# Fitting a nanobody to a STAS-like domain

The surface this nanobody covers is mostly helical, bordered by strand residues and a short loop, and it mixes hydrophobic side chains with charged ones. It belongs to the target, a STAS-like domain-containing protein from Xanthomonadaceae.

Target sequence: MNKTYSIEETDLASRASAAALRNEVEDVLRSGHVVLDFKSVLSVSESYADEFFGVLIEHYSIAWVFGRLQVIGTSPEVVRTIRKAIRYRLELAERRRSRDVVLCEVKDAVRQHVAAFA

Starting nanobody: EVQLVESGGGLVQPGGSLRLSCAASGVITDYGLTGWFRQAPGKGREFVATHYSSRRGSRTNYADSVKGRFTISRDNAGNSVYLQMNSLRAEDTAVYYCLFFSLEPEEGDTSLAYWGQGTQVTVSS

Predicted starting complex, target first:
């Protein structure tokens, strides 16, 4: 299934509206491809970009999302904002992954120490 | 603005090898995602391999179906990305696309992600 969404709003600012669109688009992405046409979009807030693109990429991965989702008609300012939101989520995931590895190593060291006293 | 051109596709026998290349016309930033996707007839585009690079390091990811057979690599000096495909099977038959997504700001960039036009890989006896 392929679907094109032509975004008619010129200024995308609300997390609530971003989440609503994301939920609708996500249903199509699970079984098909989506094109988002931003031809009429003049501005996107960082919070809108995070709620739509950031959340999608965190939940599914950047590879999964871009394999199914195409964004067209974007201005340089909108591209910059969306890219920044995606970068933030990817960097956050990297910090979490590093933290999880360190915690696993600490748990192993503690378990070995406790076992030595048992 | 970046344009991507894939090459290296063709006809190959099962068990054979191919090396796909993706050449960028502009500067590919050090930090970002580059990768390979493929689309077989009547199917959706699927992830094959990605190379992700950030200030914290880099990592590669592979689809389970190609792990151990395919290797992604990046030549930063040449602005090129490669996919070495070994032990090819009939189910690897598809159009292969390269992708570039930059994590760094670029002035005047009007595309969120860049895709190549695709190169056909056909594995048959």
């Amino acid at each position: 299934m392929n679907k094109t969404y032509s975004i008619e709003e010129t200024d995308l600012a609300s997390r609530a509206s971003a989440a609503a669109l994301r939920n609708e688009v996500e249903d199509v992405l699970r079984s098909g491809h989506v094109v988002l046409d931003f031809k009429s979009v003049l501005s996107v807030s960082e919070s809108y970009a995070d709620e739509f693109f950031g959340v999608l990429i965190e939940h599914y991965s950047i590879a999964w999302v871009f394999g199914r989702l195409q964004v067209i008609g974007t201005s340089p300012e909108v591209v910059r904002t969306i890219r920044k939101a995606i970068r933030y989520r990817l960097e956050l995931a990297e910090r979490r992954r590093s933290r999880d590895v360190v915690l696993c190593e600490v748990k192993d060291a503690v378990r070995q120490h406790v076992a030595a006293f048992a | 603005e970046v344009q991507l051109v894939e090459s290296g596709g063709g006809l190959v026998q099962p068990g054979g090898s191919l090396r796909l290349s993706c050449a960028a016309s502009g500067v590919i930033t050090d930090y970002g995602l580059t990768g390979w996707f493929r689309q077989a007839p009547g199917k959706g585009r699927e992830f094959v391999a990605t190379h992700y690079s950030s200030r914290r390091g880099s990592r590669t990811n592979y689809a389970d179906s190609v792990k151990g057979r395919f290797t992604i690599s990046r030549d930063n000096a040449g602005n090129s990305v490669y996919l070495q495909m070994n032990s090819l099977r009939a189910e690897d038959t598809a159009v292969y696309y390269c992708l570039f997504f930059s994590l760094e700001p670029e002035e005047g960039d009007t595309s969120l992600a860049y895709w190549g036009q695709g190169t056909q890989v056909t594995v048959s006896s």

All structures and effects on binding here are computed, and none has been tested by experiment. Numbering runs sequentially along each chain, without an antibody scheme. Each mutant is built from and compared with the incumbent, the best design so far. Mutations are always in the binder, whose variable loops are CDR1, CDR2 and CDR3. Target residues are marked as such.

## L33→S and R59→Q

Problem: What happens with serine at 33 in CDR1 and glutamine at 59 in CDR2?

Solution: Predicted binding is essentially unchanged, and the starting design stays. S33 touches target I62, as leucine does. Q59 removes a positive charge near target R97 and hardly reaches that residue. Any relief from repulsion brings no net gain.

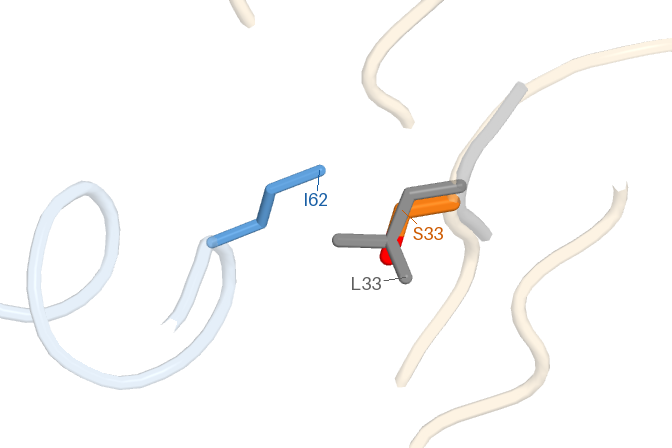
L33→S beside target I62, with the old side chain gray, the new one orange and target residues blue. Here and below, any dashes link polar atoms that lie close in one sampled model; a bond that most other predictions lack is treated as absent in the text.

## L112→F

Problem: How does an aromatic ring fare at 112 in CDR3?

Solution: The mutant is predicted to bind more weakly and is dropped. L112 nestles against target F66, V71 and I82. Phenylalanine keeps these partners and adds target V79, while binder F101 loses contact with target R83. The larger, stiffer ring may fit this hydrophobic patch only by shifting the loop.

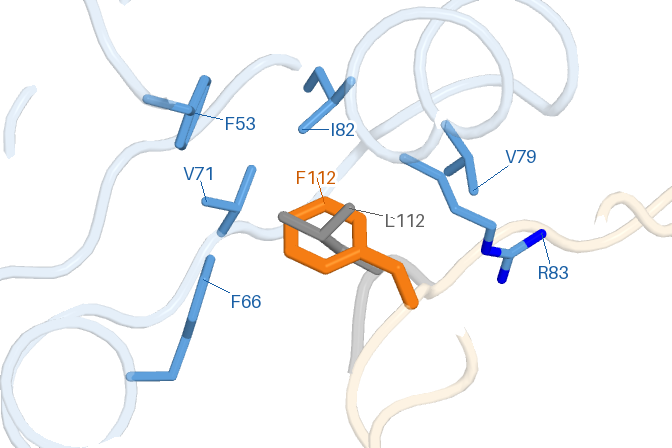
L112→F among target F53, F66, V71, V79, I82 and R83.

## G108→L and A113→Y

Problem: What follows from enlarging these small CDR3 residues?

Solution: The model finds little difference, so the incumbent stays. Y113 keeps alanine's contact with target F66 and adds hydrogen bonds to the backbone of target L69 and V71. Position 108 only grazes the target, before and after. Binder W115 leaves target F66, which may offset the gains.

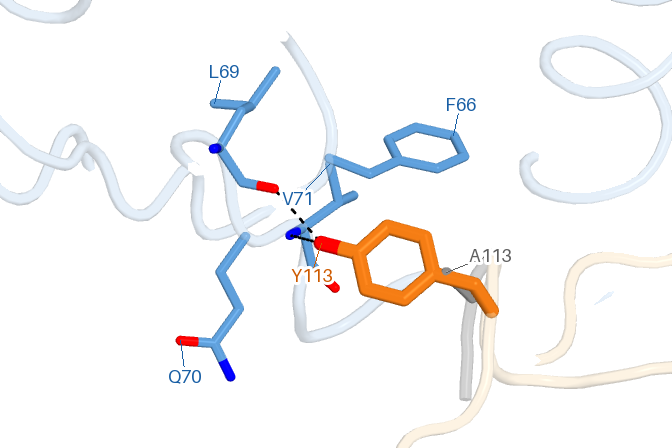
A113→Y with target F66, L69, Q70 and V71.

## S111→P and L112→D

Problem: How does CDR3 respond to proline and aspartate side by side?

Solution: By the model, this mutant is far less likely to bind, and it is discarded. In the incumbent, the S111 backbone hydrogen-bonds to target R83 and L112 occupies the hydrophobic patch. The mutant cannot be placed reliably, so its contacts are unknown. Burying a charge is costly, and proline restricts the backbone and removes its NH; either could be responsible.

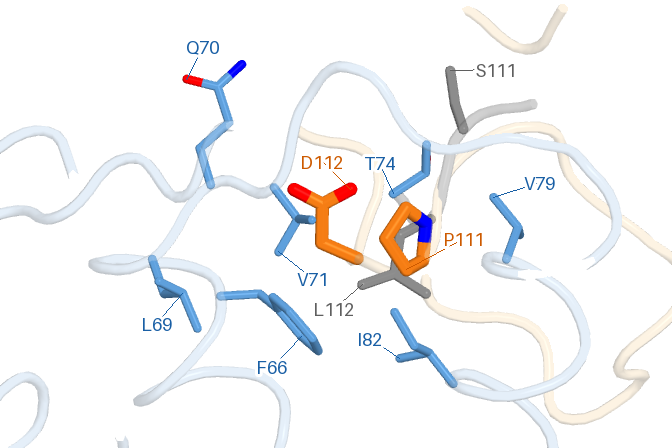
S111→P and L112→D with target residues including F66, V71, T74 and I82.

## Y52→L and G57→S

Problem: What comes of leucine at 52 and serine at 57 in CDR2?

Solution: Predicted binding is improved, and this mutant becomes the incumbent. Y52 lies against target L90 and E94, whereas leucine keeps only the hydrophobic partner, L90. S57 hydrogen-bonds to target E94, where glycine has no lasting contact. Each target residue may now have a better-matched neighbor, though this comparison cannot divide the credit.

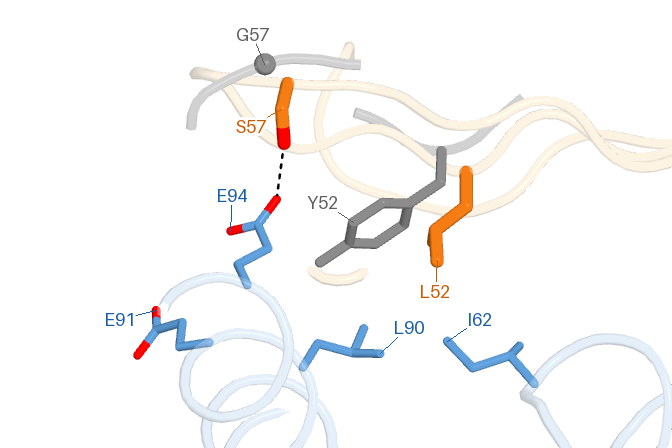
Y52→L and G57→S with target I62, L90, E91 and E94.

## Y31→F

Problem: Does removing the hydroxyl from Y31 in CDR1 matter?

Solution: The mutation is predicted to be harmless, but offers no gain and is not kept. Either ring rests against target R87, suggesting that this contact needs no hydroxyl.

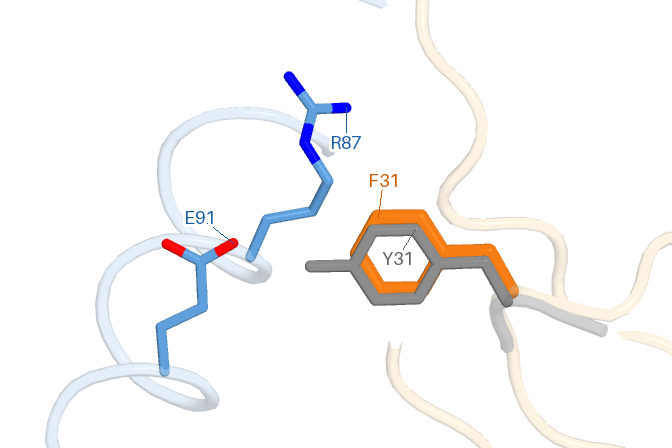
Y31→F near target R87 and E91.

## S102→P

Problem: What does proline do at 102 in CDR3?

Solution: This mutant is predicted to bind more tightly and takes over as incumbent. P102 preserves serine's backbone hydrogen bond to target R83 and also presses against that arginine. The bond from the binder's S111 backbone to target R83, lost with the CDR2 mutations, returns. Proline alone makes the difference, plausibly by adding contact surface and steadying the loop.

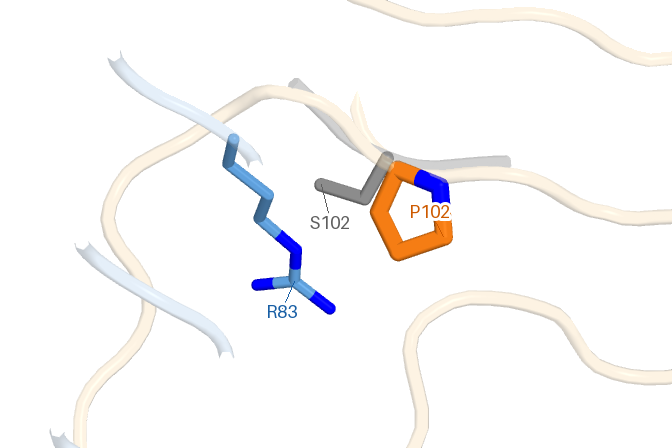
S102→P beside target R83.

## Y31→F and T110→S

Problem: What if Y31 loses its hydroxyl while T110 in CDR3 loses its methyl group?

Solution: Predicted binding holds level, and neither mutation is kept. Y31 now hydrogen-bonds to target E91; F31 gives that up but stays against target R87. Like threonine, S110 touches target P76 and bonds through its backbone to target T74, so the methyl seems dispensable.

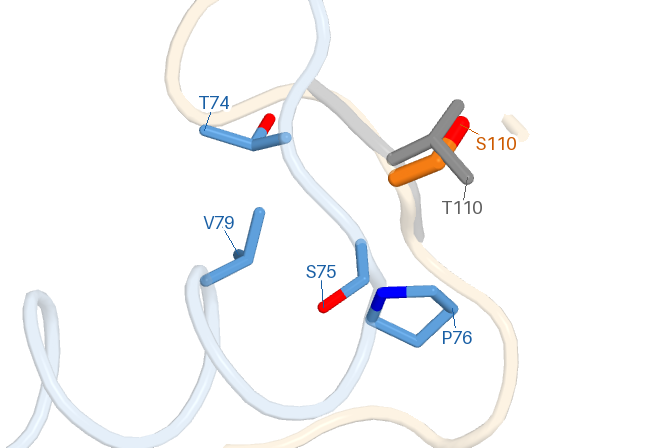
T110→S along target T74, S75, P76 and V79.

## Y31→F in the P102 background

Problem: How does phenylalanine at 31 fare alone in the present incumbent?

Solution: It is predicted to be neutral, and tyrosine stays. The ring still meets target R87, while the hydrogen bond to target E91 disappears. That bond appears to add little, perhaps because water can replace it.

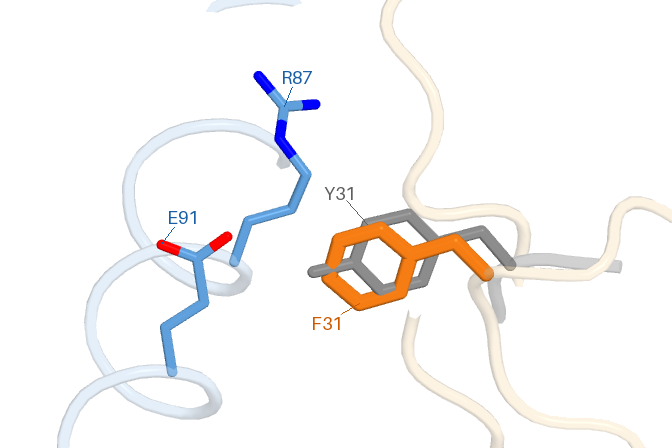
Y31→F with target R87 and E91.

## E104→Y and S111→N

Problem: What is the effect of tyrosine at 104 and asparagine at 111 in CDR3?

Solution: The model rates this mutant about as likely to bind, so the incumbent remains. Both positions retain their hydrogen bonds to target R83, which use the backbone and can therefore survive a side-chain swap. Y104 gains contact with target R87 as binder Y31 loses it, possibly an even trade.

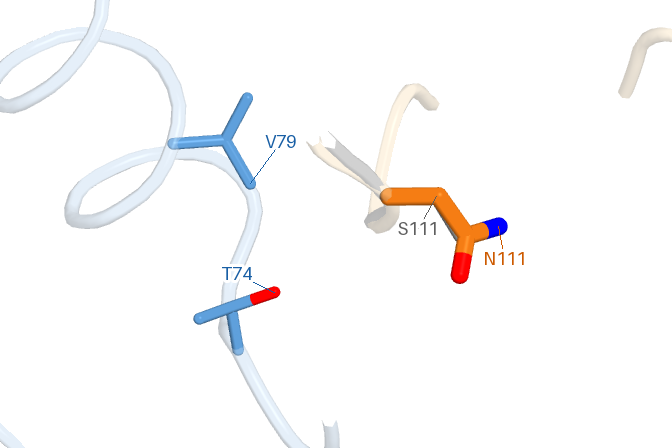
S111→N near target T74 and V79.

## R59→P and P102→L

Problem: What happens when CDR2 gains a proline and CDR3 gives one up?

Solution: Predicted binding is reduced, and the pair is rejected. R59 lies against target R97 despite their like charges, while P59 has no stable partner. L102 keeps the backbone bond to target R83 but loses proline's close fit against it. This agrees with the earlier benefit of P102, although P59 may also contribute to the loss.

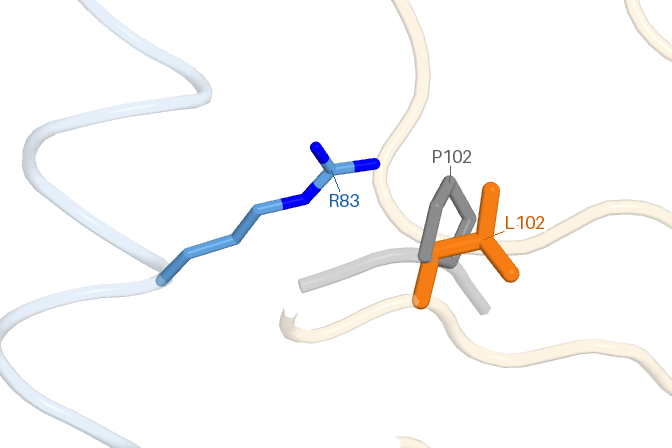
P102→L beside target R83.

## L52→A and L103→W

Problem: What results from shrinking a CDR2 leucine and enlarging one in CDR3?

Solution: The combination is predicted to be very harmful and is dropped. L52 bridges target I62 and L90, and alanine holds neither. L103 contacts target I86 and R87; tryptophan meets target R87 and L90 instead and loses the backbone hydrogen bond to R87. A gap at 52, crowding at 103, or both could explain the fall.

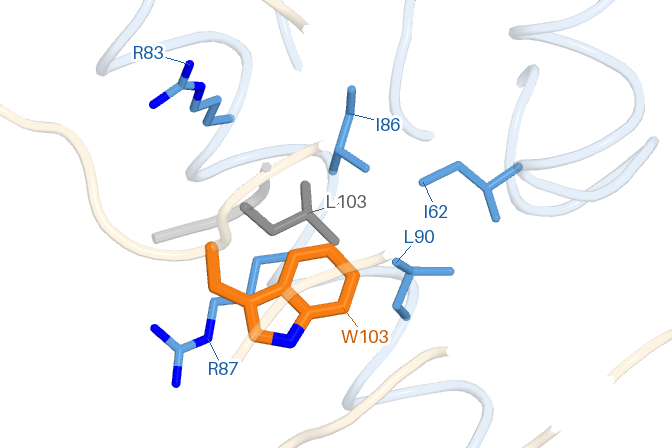
L103→W among target I62, R83, I86, R87 and L90.

## F101→V and A113→Q

Problem: How does CDR3 fare with a smaller residue at 101 and a longer, polar one at 113?

Solution: The mutant is more likely to bind, by the model, and becomes the incumbent. F101 touches target I62, F66 and I86, while valine retains only F66. Where A113 has no consistent contact, glutamine hydrogen-bonds to the backbone of target F66, L69 and V71 and lies against target F66 and Q70. Binder L99 and L112 also close onto target F66.

An amide can both donate and accept hydrogen bonds, which suits exposed backbone. Yet Y113 makes similar bonds in an earlier mutant without a gain, so glutamine's shape or the room left by valine may matter too.

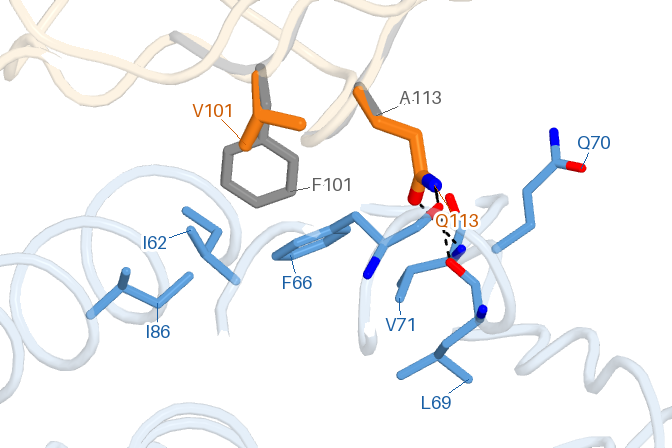
F101→V and A113→Q with target I62, F66, L69, Q70, V71 and I86.

## L103→V and T110→L

Problem: What do valine at 103 and leucine at 110 do in CDR3?

Solution: Predicted binding is about the same, and the incumbent stands. L103 sits against target I62, I86 and R87, which valine merely brushes. L110 preserves the contacts with target T74 and P76. A new salt bridge from binder E104 to target R87 may compensate, along with contacts from binder P105 to target R80 and K84.

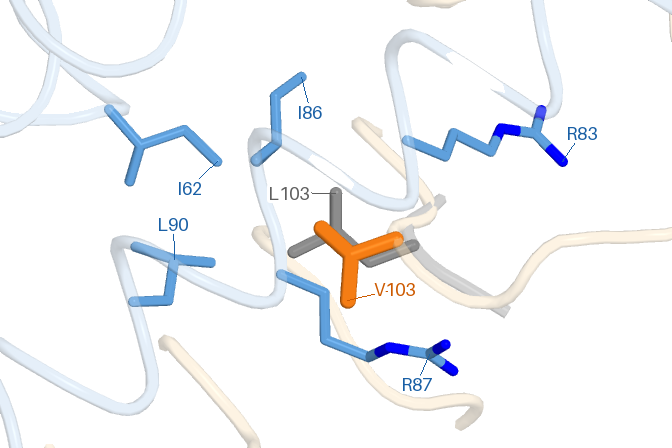
L103→V among target I62, R83, I86, R87 and L90.

## S57→G and E104→V

Problem: What if 57 in CDR2 reverts to glycine while 104 in CDR3 becomes valine?

Solution: Together they are predicted to be harmless, though neither is carried forward. G57 loses the hydrogen bond to target E94, which binder R56 now touches. V104 keeps glutamate's backbone bond to target R83. This hints, without proving it, that L52 matters more than S57 in their joint gain.

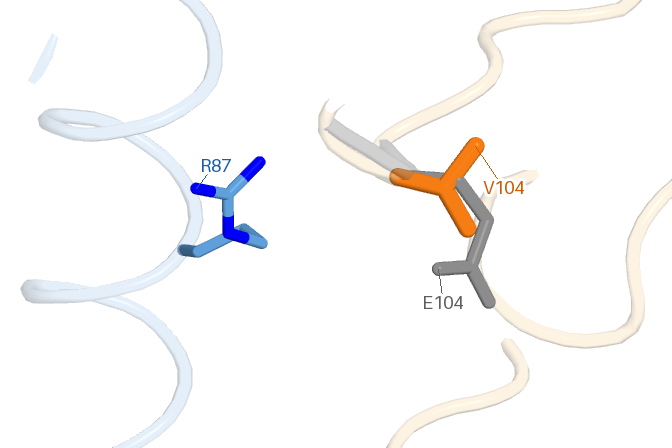
E104→V near target R87.

## The final design and what the target wants

The overall best design carries Y52→L, G57→S, F101→V, S102→P and A113→Q. By the model, it is far more likely to bind than the start, and its interface is predicted with confidence.

Final nanobody: EVQLVESGGGLVQPGGSLRLSCAASGVITDYGLTGWFRQAPGKGREFVATHLSSRRSSRTNYADSVKGRFTISRDNAGNSVYLQMNSLRAEDTAVYYCLFVPLEPEEGDTSLQYWGQGTQVTVSS

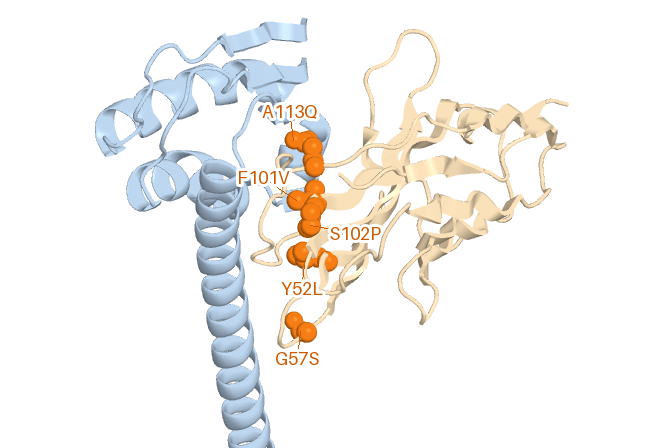
The whole final complex, with the target pale blue, the binder pale orange and side chains that differ from the start as orange spheres.

The predictions favor medium-sized aliphatic side chains on the target's hydrophobic surfaces: binder L112 against target F66, V71, V79 and I82, and binder L52 against target I62 and L90. They favor V101 together with Q113, whose amide reaches the target backbone along L69 and V71. At 102 they favor proline, which lies against target R83 amid hydrogen bonds from the CDR3 backbone.

Binder positions 104 and 110, which bond through their backbones, accept varied side chains in the mutants tried. Position 31 takes tyrosine or phenylalanine, and 103 takes leucine or valine.

The predictions disfavor phenylalanine at 112, despite its extra contact. They also disfavor P59 with L102 and, most strongly, P111 with D112 and A52 with W103, although the blame within each pair is unresolved.